# Mutations in a minibinder against a radical SAM core domain-containing protein

Target, a radical SAM core domain-containing protein: MNIYHITYSPVSKTACLYFRGCNFACKGCVRRKESQDIHLKEAFAQPGTSVRFLTLMEVMRRLNKVEVQNAVFMGGEPTIDPKLPDLAKLIHKELGANNILLTNGFILPPLEHVDEACLSLKALDNCLHLDFTGKSNHKTLENFVKYYRSIKLRSESILIPGYIDCEEIEKIARFIADVNPNIPYRIDGYIPVPGASWRRPTSEEVDKAVNVARRHLTNVSCLKGSEGLQGEVVKIF

Starting minibinder: MREEIKSILRKVASSSSATEFFREVAKRLDDDIDLDELVATLFVELHREYGIPVEELRKMSPEERVELAKRKLS

Backbone model:
Amino acid sequence: MNIYHITYSPVSKTACLYFRGCNFACKGCVRRKESQDIHLKEAFAQPGTSVRFLTLMEVMRRLNKVEVQNAVFMGGEPTIDPKLPDLAKLIHKELGANNILLTNGFILPPLEHVDEACLSLKALDNCLHLDFTGKSNHKTLENFVKYYRSIKLRSESILIPGYIDCEEIEKIARFIADVNPNIPYRIDGYIPVPGASWRRPTSEEVDKAVNVARRHLTNVSCLKGSEGLQGEVVKIF
Amino acid sequence: MREEIKSILRKVASSSSATEFFREVAKRLDDDIDLDELVATLFVELHREYGIPVEELRKMSPEERVELAKRKLS
């Protein structure tokens, strides 16, 4: 498996499984700043951390040591790992946990044992999408519809002032609404990373983007980046 | 942007329209590339190689971007 990091929240009984590697090269990728869970105390502390990947069975042994109700596949892009469907199957059969996939949507893997996906729509304008990610949005937009037809789906986008801004958020919201206006949509305020010069949006800027999306969608939320950390997160790997 | 694409863009800079420009680029790449992909590629080329701000490029039509590229490449 391409899994290099696992964290657990006792409060939500959620294991986050961090996958190495991505098929996008996003300019604003938080993994450039921190490869580990950002809620750990040691986050941003240790340069040159050696990466060891776990076997499927090593992952399952670690997950069996805690009560897992939710498994979140995240990090880079989990769908590039060909063993993702096998892991999802084992988690269902051995733990009975809910499997949640965080994805850029470029790949549509077998979803039989994936209960929910959160699909990140980076931009609807293909010029911006190619500039931001290095990839066309055509496959992701096509797969958005296929994910929606297959499993429970929610979506999210990053608000970047002056770049991926309210006009672009509205275009994304219209696309989602054409599929189903009830699909949950979350707008995340951009977090500055090395190699990109964009600033963090203000609370008002995030609220404005939420209002614009609500013209088309019934279930819009946001993360402004000022929210307090919830519960303790412990490193399992 | 790849130097291969930049070289091809220079060779087709004399085309009479944006549609003809992109069609000639596609022929030379010997790929099944649609025009939307070529429009996005030109956008990124103008930004990354010539330093034109994204906010300025977004105000332009694809046709205006082609004319700008012709000036920059000639």

All structures and binding effects here are predicted from modelled interfaces, not measured.

## Phe43Met, Arg48Leu, Arg58Gln

The Phe43Met/Arg48Leu/Arg58Gln mutant is predicted to bind far more weakly than the parent sequence, meaning the best design so far. In the parent, binder Phe43 rests on target Cys127, Arg48 forms a salt bridge with target Asp131, and Arg58 hydrogen-bonds to the backbone of target Tyr163. The mutant cannot be placed reliably, perhaps because it loses an aromatic ring and two charged groups together.

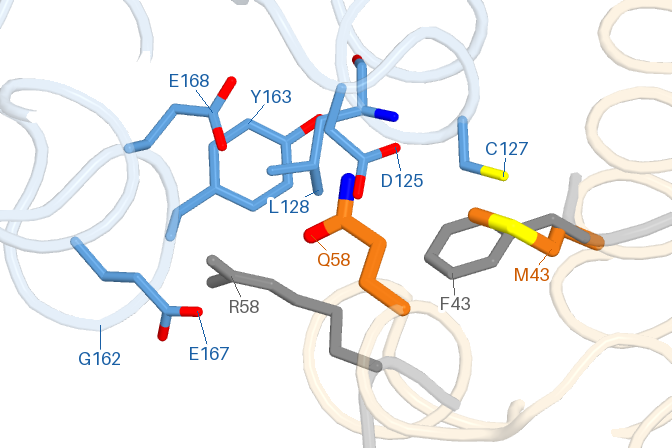
Arg58Gln and Phe43Met overlaid on the parent's pose, with old side chains gray, new ones orange and target residues, including Cys127, Leu128 and Tyr163, blue. Throughout, dashed lines are the polar contacts of just the one model drawn; some don't hold up in repeat predictions, and the text doesn't count them.

## Val39Asp, Phe43Ile, His47Met

The binder with Val39Asp, Phe43Ile and His47Met is a much weaker predicted hit than the parent sequence. Binder Val39 and Phe43 originally adjoin target Cys127, while His47 grazes target Lys27 and Asp131. No dependable pose emerges; a new charge and a smaller side chain may suit the largely nonpolar cysteine poorly.

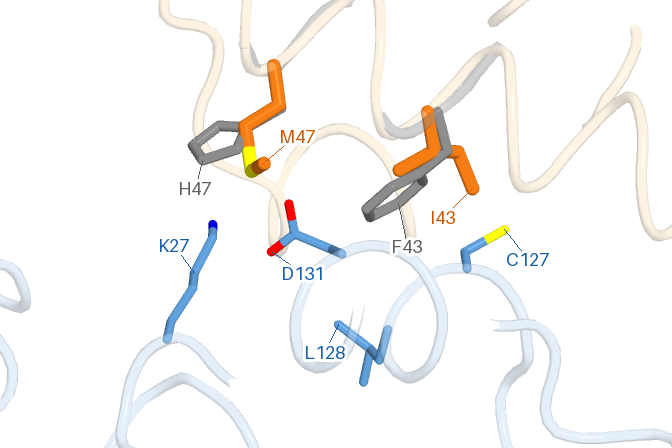
Phe43Ile and His47Met overlaid on the parent's pose, near target Lys27, Cys127 and Asp131.

## Phe21Glu, Arg28Ser, Glu45Met

Checked in silico, Phe21Glu/Arg28Ser/Glu45Met looks like an upgrade, and this mutant becomes the parent sequence. None of the original residues touches the target consistently, and afterwards only binder Ser28 does, brushing target Leu130, Gly134 and Lys135. A small, neutral serine may sit beside lysine more comfortably than arginine, but such light contacts do not explain the gain.

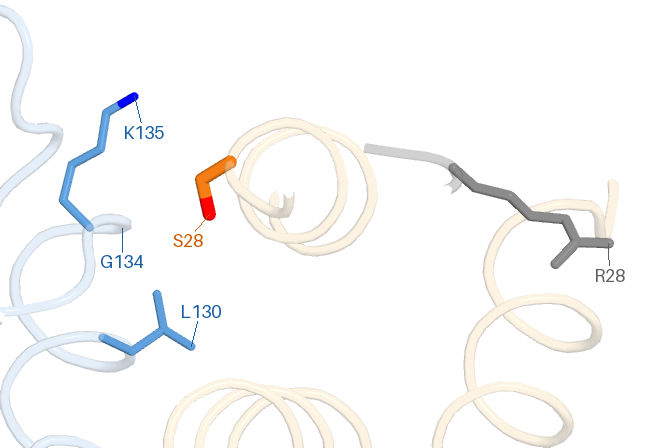
Arg28Ser beside target Leu130, Gly134 and Lys135, with the earlier binder overlaid on the mutant's pose.

## Glu37Asp, Ala40Leu, Glu55Gln

The Glu37Asp/Ala40Leu/Glu55Gln mutant is expected to bind far more weakly than the parent sequence. Binder Glu37 originally hydrogen-bonds to target Asn126, Ser136 and His138, Ala40 nestles against target Asn126, Cys127 and Leu130, and Glu55 has no lasting contact. The mutant's placement is uncertain, but aspartate may fall short of its partners and leucine may crowd the interface.

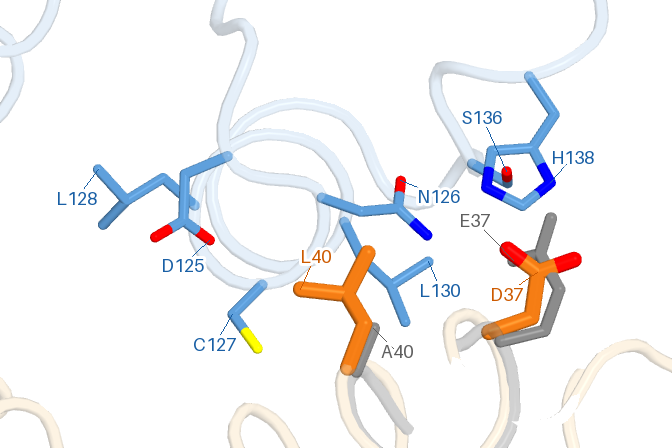
Glu37Asp and Ala40Leu overlaid on the parent's pose, near target Asn126, Leu130, Ser136 and His138.

## Asp36Ala, Arg48Ile, Glu55Asp

With Asp36Ala, Arg48Ile and Glu55Asp, the binder is a far weaker computed hit than the parent sequence. Binder position 36 loses its hydrogen bonds to target Asn126 and His138, position 48 loses its salt bridge to target Asp131, and position 55 stays uninvolved. Nearby packing also loosens. A new salt bridge from binder Glu21 to target Lys27 apparently cannot compensate.

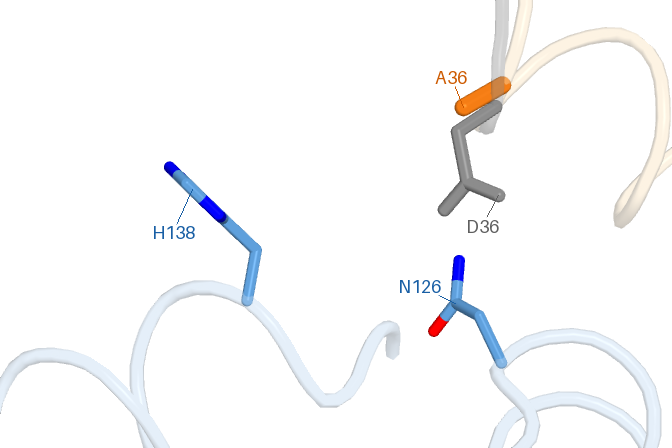
Asp36Ala with target Asn126 and His138.

## Val25Ile, Asp34His, Glu37Met

In the model, Val25Ile/Asp34His/Glu37Met looks like a major downgrade. In the parent, binder Val25 leans on target Leu130 and Asp34 skims target His138. The mutant has no trustworthy pose. Methionine cannot reproduce the hydrogen bonds of binder Glu37, which is one plausible cause.

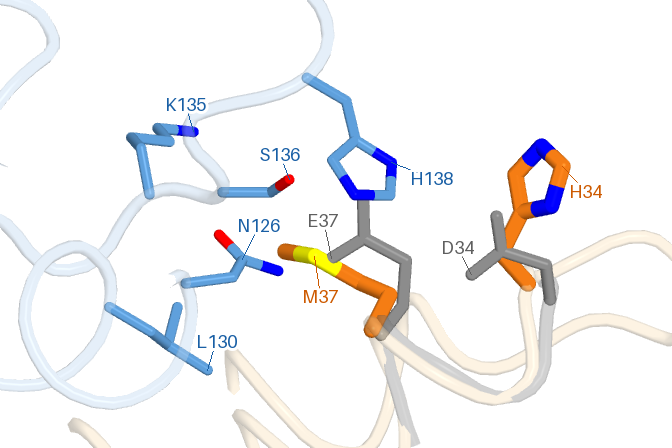
Glu37Met and Asp34His overlaid on the parent's pose, near target Asn126, Ser136 and His138.

## Asp36His, Ala40Lys, Arg48Lys

The Asp36His/Ala40Lys/Arg48Lys mutant has much weaker predicted binding than the parent sequence. It removes the carboxylate facing target Asn126 and His138 and puts a long, charged chain where alanine meets target Cys127 and Leu130. Binder Lys48 stays positive but offers fewer hydrogen-bond donors to target Asp131. Without a reliable pose, any of these could be responsible.

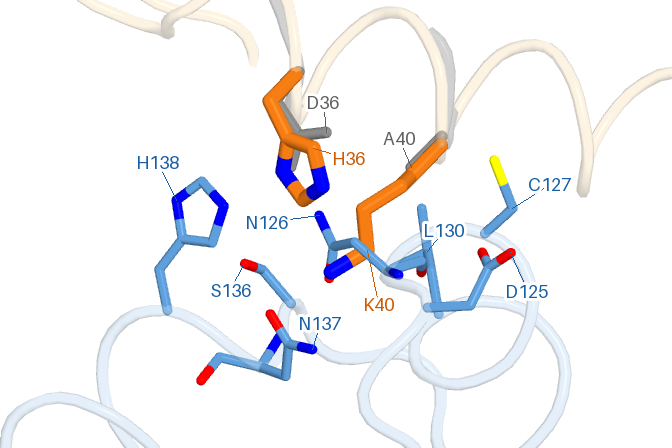
Asp36His and Ala40Lys overlaid on the parent's pose, near target Asn126, Cys127, Leu130 and His138.

## Ala18Ile, Ala40Ile, Val54Pro

The binder carrying Ala18Ile, Ala40Ile and Val54Pro is modelled as a far weaker hit than the parent sequence. Binder Ala18 has no stable target partner, whereas Val54 lies against target Tyr163. The new arrangement is uncertain: branched Ile40 may not fit against target Cys127 and Leu130, and proline may distort the binder's fourth helix.

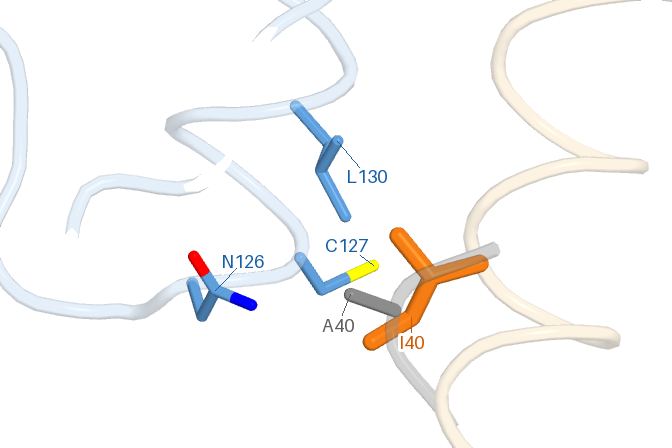
Ala40Ile with target Asn126, Cys127 and Leu130.

## Glu37Tyr, Val39Tyr, Arg65Ile

Computationally, Glu37Tyr/Val39Tyr/Arg65Ile looks like a steep downgrade. Binder Tyr37 lies on target Leu130 and Ser136 but makes none of glutamate's hydrogen bonds. Binder Tyr39 only grazes target Cys127, as valine does, and Ile65 loses arginine's faint contact there. The aromatic packing seems a poor substitute for the polar network.

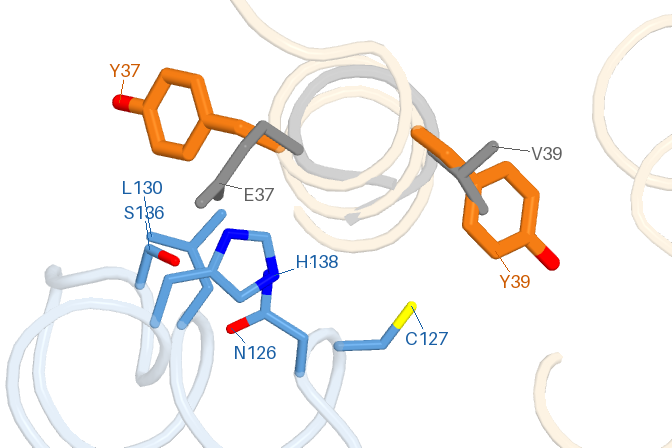
Glu37Tyr and Val39Tyr with target Cys127, Leu130, Ser136 and His138.

## Asp36Gln, Thr41Asn, Arg58Glu

The Asp36Gln/Thr41Asn/Arg58Glu mutant is predicted to bind much less well than the parent sequence. It neutralizes the acid facing target Asn126 and His138, alters a light contact with target Leu130, and reverses the charge beside target Leu128 and Tyr163. No convincing complex forms, possibly in part because glutamate cannot donate arginine's hydrogen bond to the target backbone.

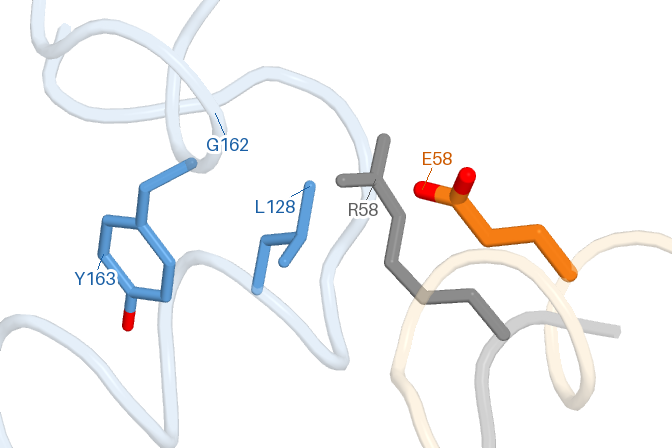
Arg58Glu with target Leu128, Gly162 and Tyr163.

## Glu37Phe, Val39Asn, Glu55Asp

The binder with Glu37Phe, Val39Asn and Glu55Asp is a far poorer predicted hit than the parent sequence. Phenylalanine cannot replace glutamate's hydrogen bonds to target Asn126, Ser136 and His138, and asparagine adds polarity beside target Cys127. These seem likelier causes than the conservative mutation at binder position 55, although the pose is unresolved.

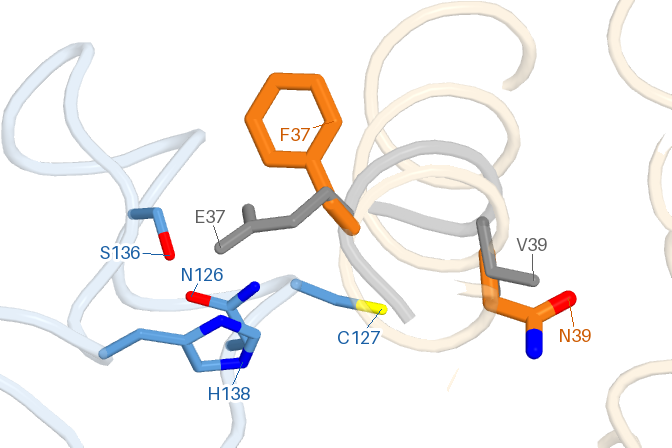
Glu37Phe and Val39Asn with target Asn126, Cys127, Ser136 and His138.

## Asp36Leu, His47Tyr, Arg58His

Assessed in silico, Asp36Leu/His47Tyr/Arg58His looks like a large downgrade. Leucine lacks aspartate's ability to hydrogen-bond with target Asn126 and His138, tyrosine adds bulk near target Lys27 and Asp131, and histidine may be too short to reach target Tyr163. These remain inferences, since the model finds no settled placement.

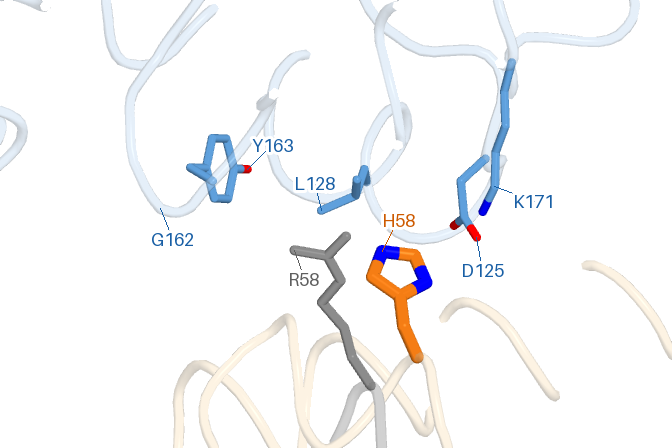
Arg58His with target Leu128, Gly162 and Tyr163.

## Asp36Glu, Ala40Ser, Val44His

The Asp36Glu/Ala40Ser/Val44His mutant is expected to show far weaker binding than the parent sequence. Binder Val44 originally sits against target Leu130 and Asp131, sharing the leucine with binder Ala40. Polar replacements may cover that patch poorly, and the longer acid may misalign with target His138. The mutant's pose is too uncertain to tell.

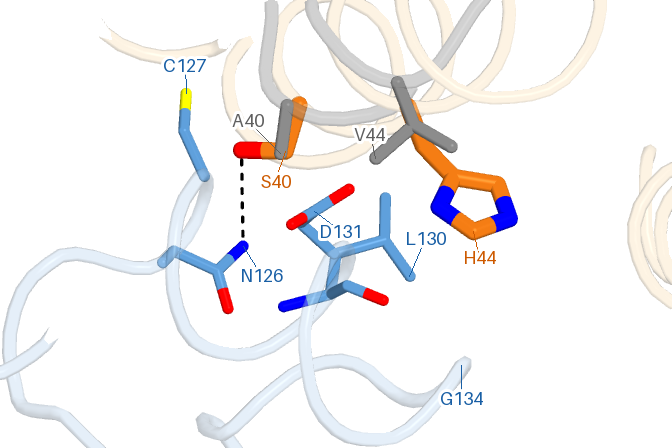
Val44His and Ala40Ser with target Cys127, Leu130 and Asp131.

## Val25Arg, Glu37Phe, Val44Leu

With Val25Arg, Glu37Phe and Val44Leu, the binder is a much weaker modelled hit than the parent sequence. Both binder valines originally contact target Leu130, and both replacements are larger, one also charged. Crowding there, along with the missing carboxylate of binder Glu37, could explain why no credible pose appears.

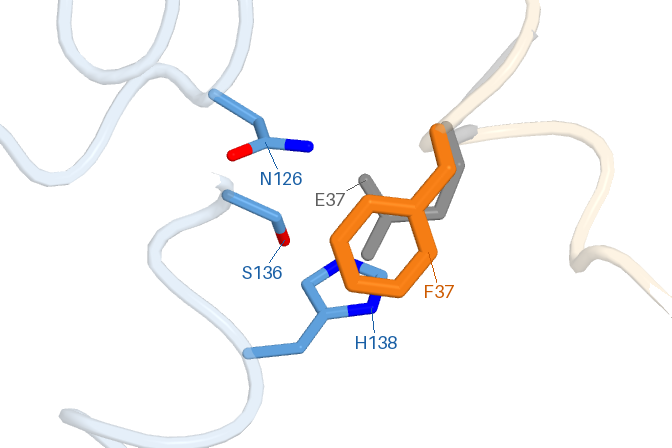
Glu37Phe overlaid on the parent's pose, near target Asn126, Ser136 and His138.

## Ser28Arg, Glu37Phe, Arg48Lys

By computation, Ser28Arg/Glu37Phe/Arg48Lys looks like a severe downgrade. The binder adopts a different pose: its Arg28 pairs with target Asp86 but approaches the like-charged target Lys83, its Phe37 lies on target Ile80, Asp81 and Pro82, and its Lys48 meets target Val51 and Arg52. These contacts apparently cannot replace the original polar ones around target Asp131 and His138.

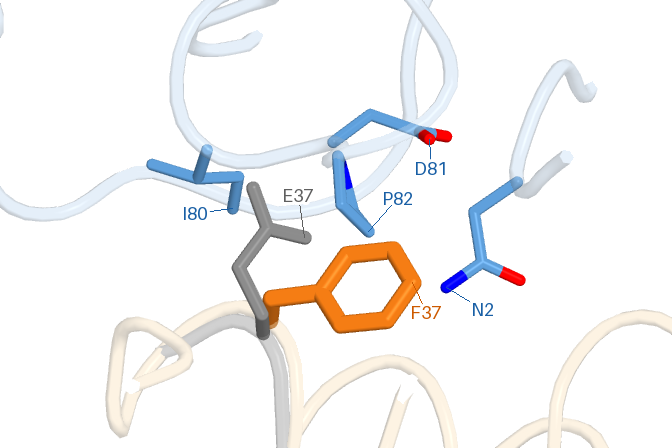
Glu37Phe near target Ile80, Asp81 and Pro82, with the earlier binder overlaid on the mutant's pose.

## Val25Ala, Ile33Ser, Glu49Gln

The Val25Ala/Ile33Ser/Glu49Gln mutant is predicted to bind more strongly than the parent sequence and replaces it. Binder Ala25 keeps valine's contact with target Leu130, while positions 33 and 49 still have no consistent partner. Binder Arg48 gains packing against target Lys27 but loses its hydrogen bond to the backbone of target Asp131, and binder Arg58 releases target Leu128 and Tyr163. This mixed exchange does not account for the improvement or single out one mutation.

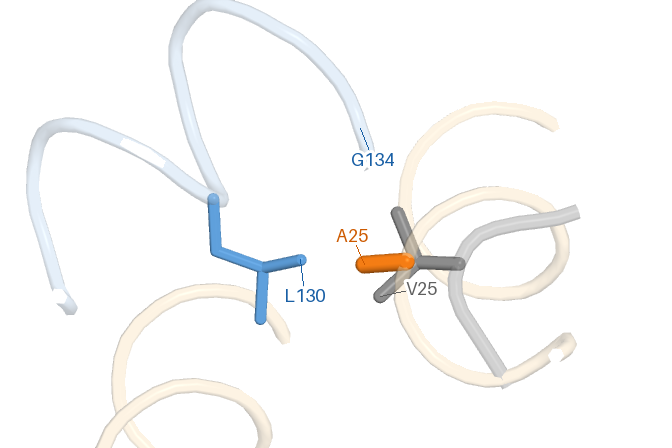
Val25Ala with target Leu130 and Gly134.

## Thr19Val, Arg48Glu, Lys72Tyr

The binder with Thr19Val, Arg48Glu and Lys72Tyr is a far weaker predicted hit than the parent sequence. Binder Arg48 pairs with target Asp131 despite the nearby positive target Lys27; Glu48 instead pairs with the lysine and sits near the like-charged aspartate. Binder Ala25 leaves target Leu130, although Arg58 regains target Leu128 and Tyr163. Binder positions 19 and 72 remain outside the interface.

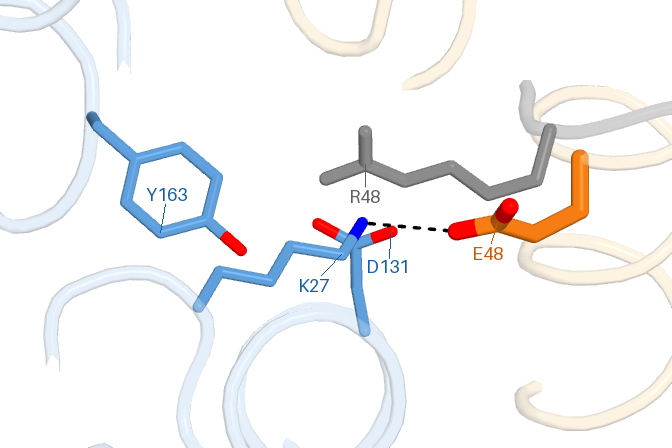
Arg48Glu with target Lys27, Asp131 and Tyr163.

## Ser16Pro, Thr19Val, Arg48Glu

Checked in silico, Ser16Pro/Thr19Val/Arg48Glu looks like a downgrade, though milder than the preceding one. Neither loop mutation engages the target. Binder Glu48 again trades target Asp131 for Lys27, with the same shifts at binder Ala25 and Arg58. The repeat suggests that target Asp131 is the more valuable partner, but both mutants also carry Thr19Val, so the charge reversal is not isolated.

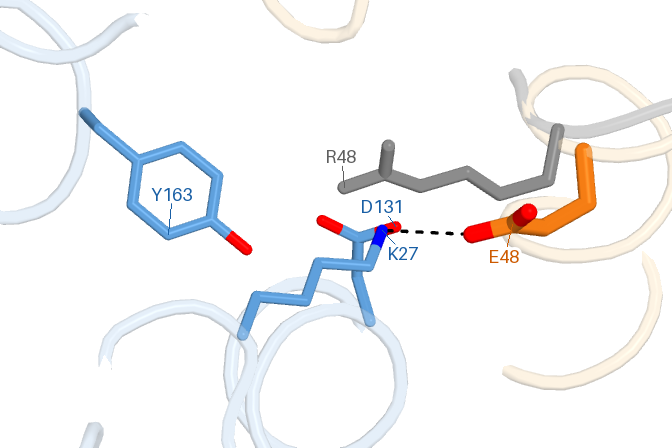
Arg48Glu beside target Lys27, Asp131 and Tyr163.

## The resulting design and what the target favors

The best design carries Phe21Glu, Val25Ala, Arg28Ser, Ile33Ser, Glu45Met and Glu49Gln. Its interface is modelled with confidence, and its predicted binding is far better than that of the starting minibinder.

Final sequence: MREEIKSILRKVASSSSATEEFREAAKSLDDDSDLDELVATLFVMLHRQYGIPVEELRKMSPEERVELAKRKLS

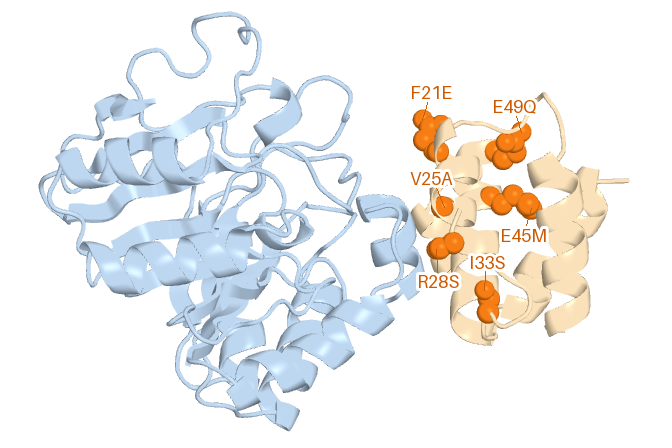
The whole final complex, with the target pale blue, the binder pale orange and side chains that differ from the start as orange spheres.

The predictions favor a binder whose third helix offers a compact nonpolar center between charged ends. Binder Ala40, Phe43 and Val44 supply small, aromatic and branched side chains, respectively, to cover target Cys127 and Leu130. At one end, binder Asp36 hydrogen-bonds to target Asn126 and His138; at the other, binder Arg48 forms a salt bridge with target Asp131. Binder Glu37 is not among the final model's main contacts, yet every mutant replacing it fares far worse, so it seems worth keeping.

On one flank, binder Glu21 rests against target Lys27, binder Glu24 against target Ala25, and the binder's own Ala25 against target Leu130. On the other, nonpolar binder Val54 meets target Tyr163, and positive binder Arg58 now pairs with target Glu167.

The predictions disfavor bulk or polarity at binder position 40, replacing the acids at 36 and 37, and losing Phe43 or the arginines at 48 and 58. Because the mutations come in groups, these preferences are inferred. Both predicted gains come from changing peripheral residues while leaving the central binding face intact.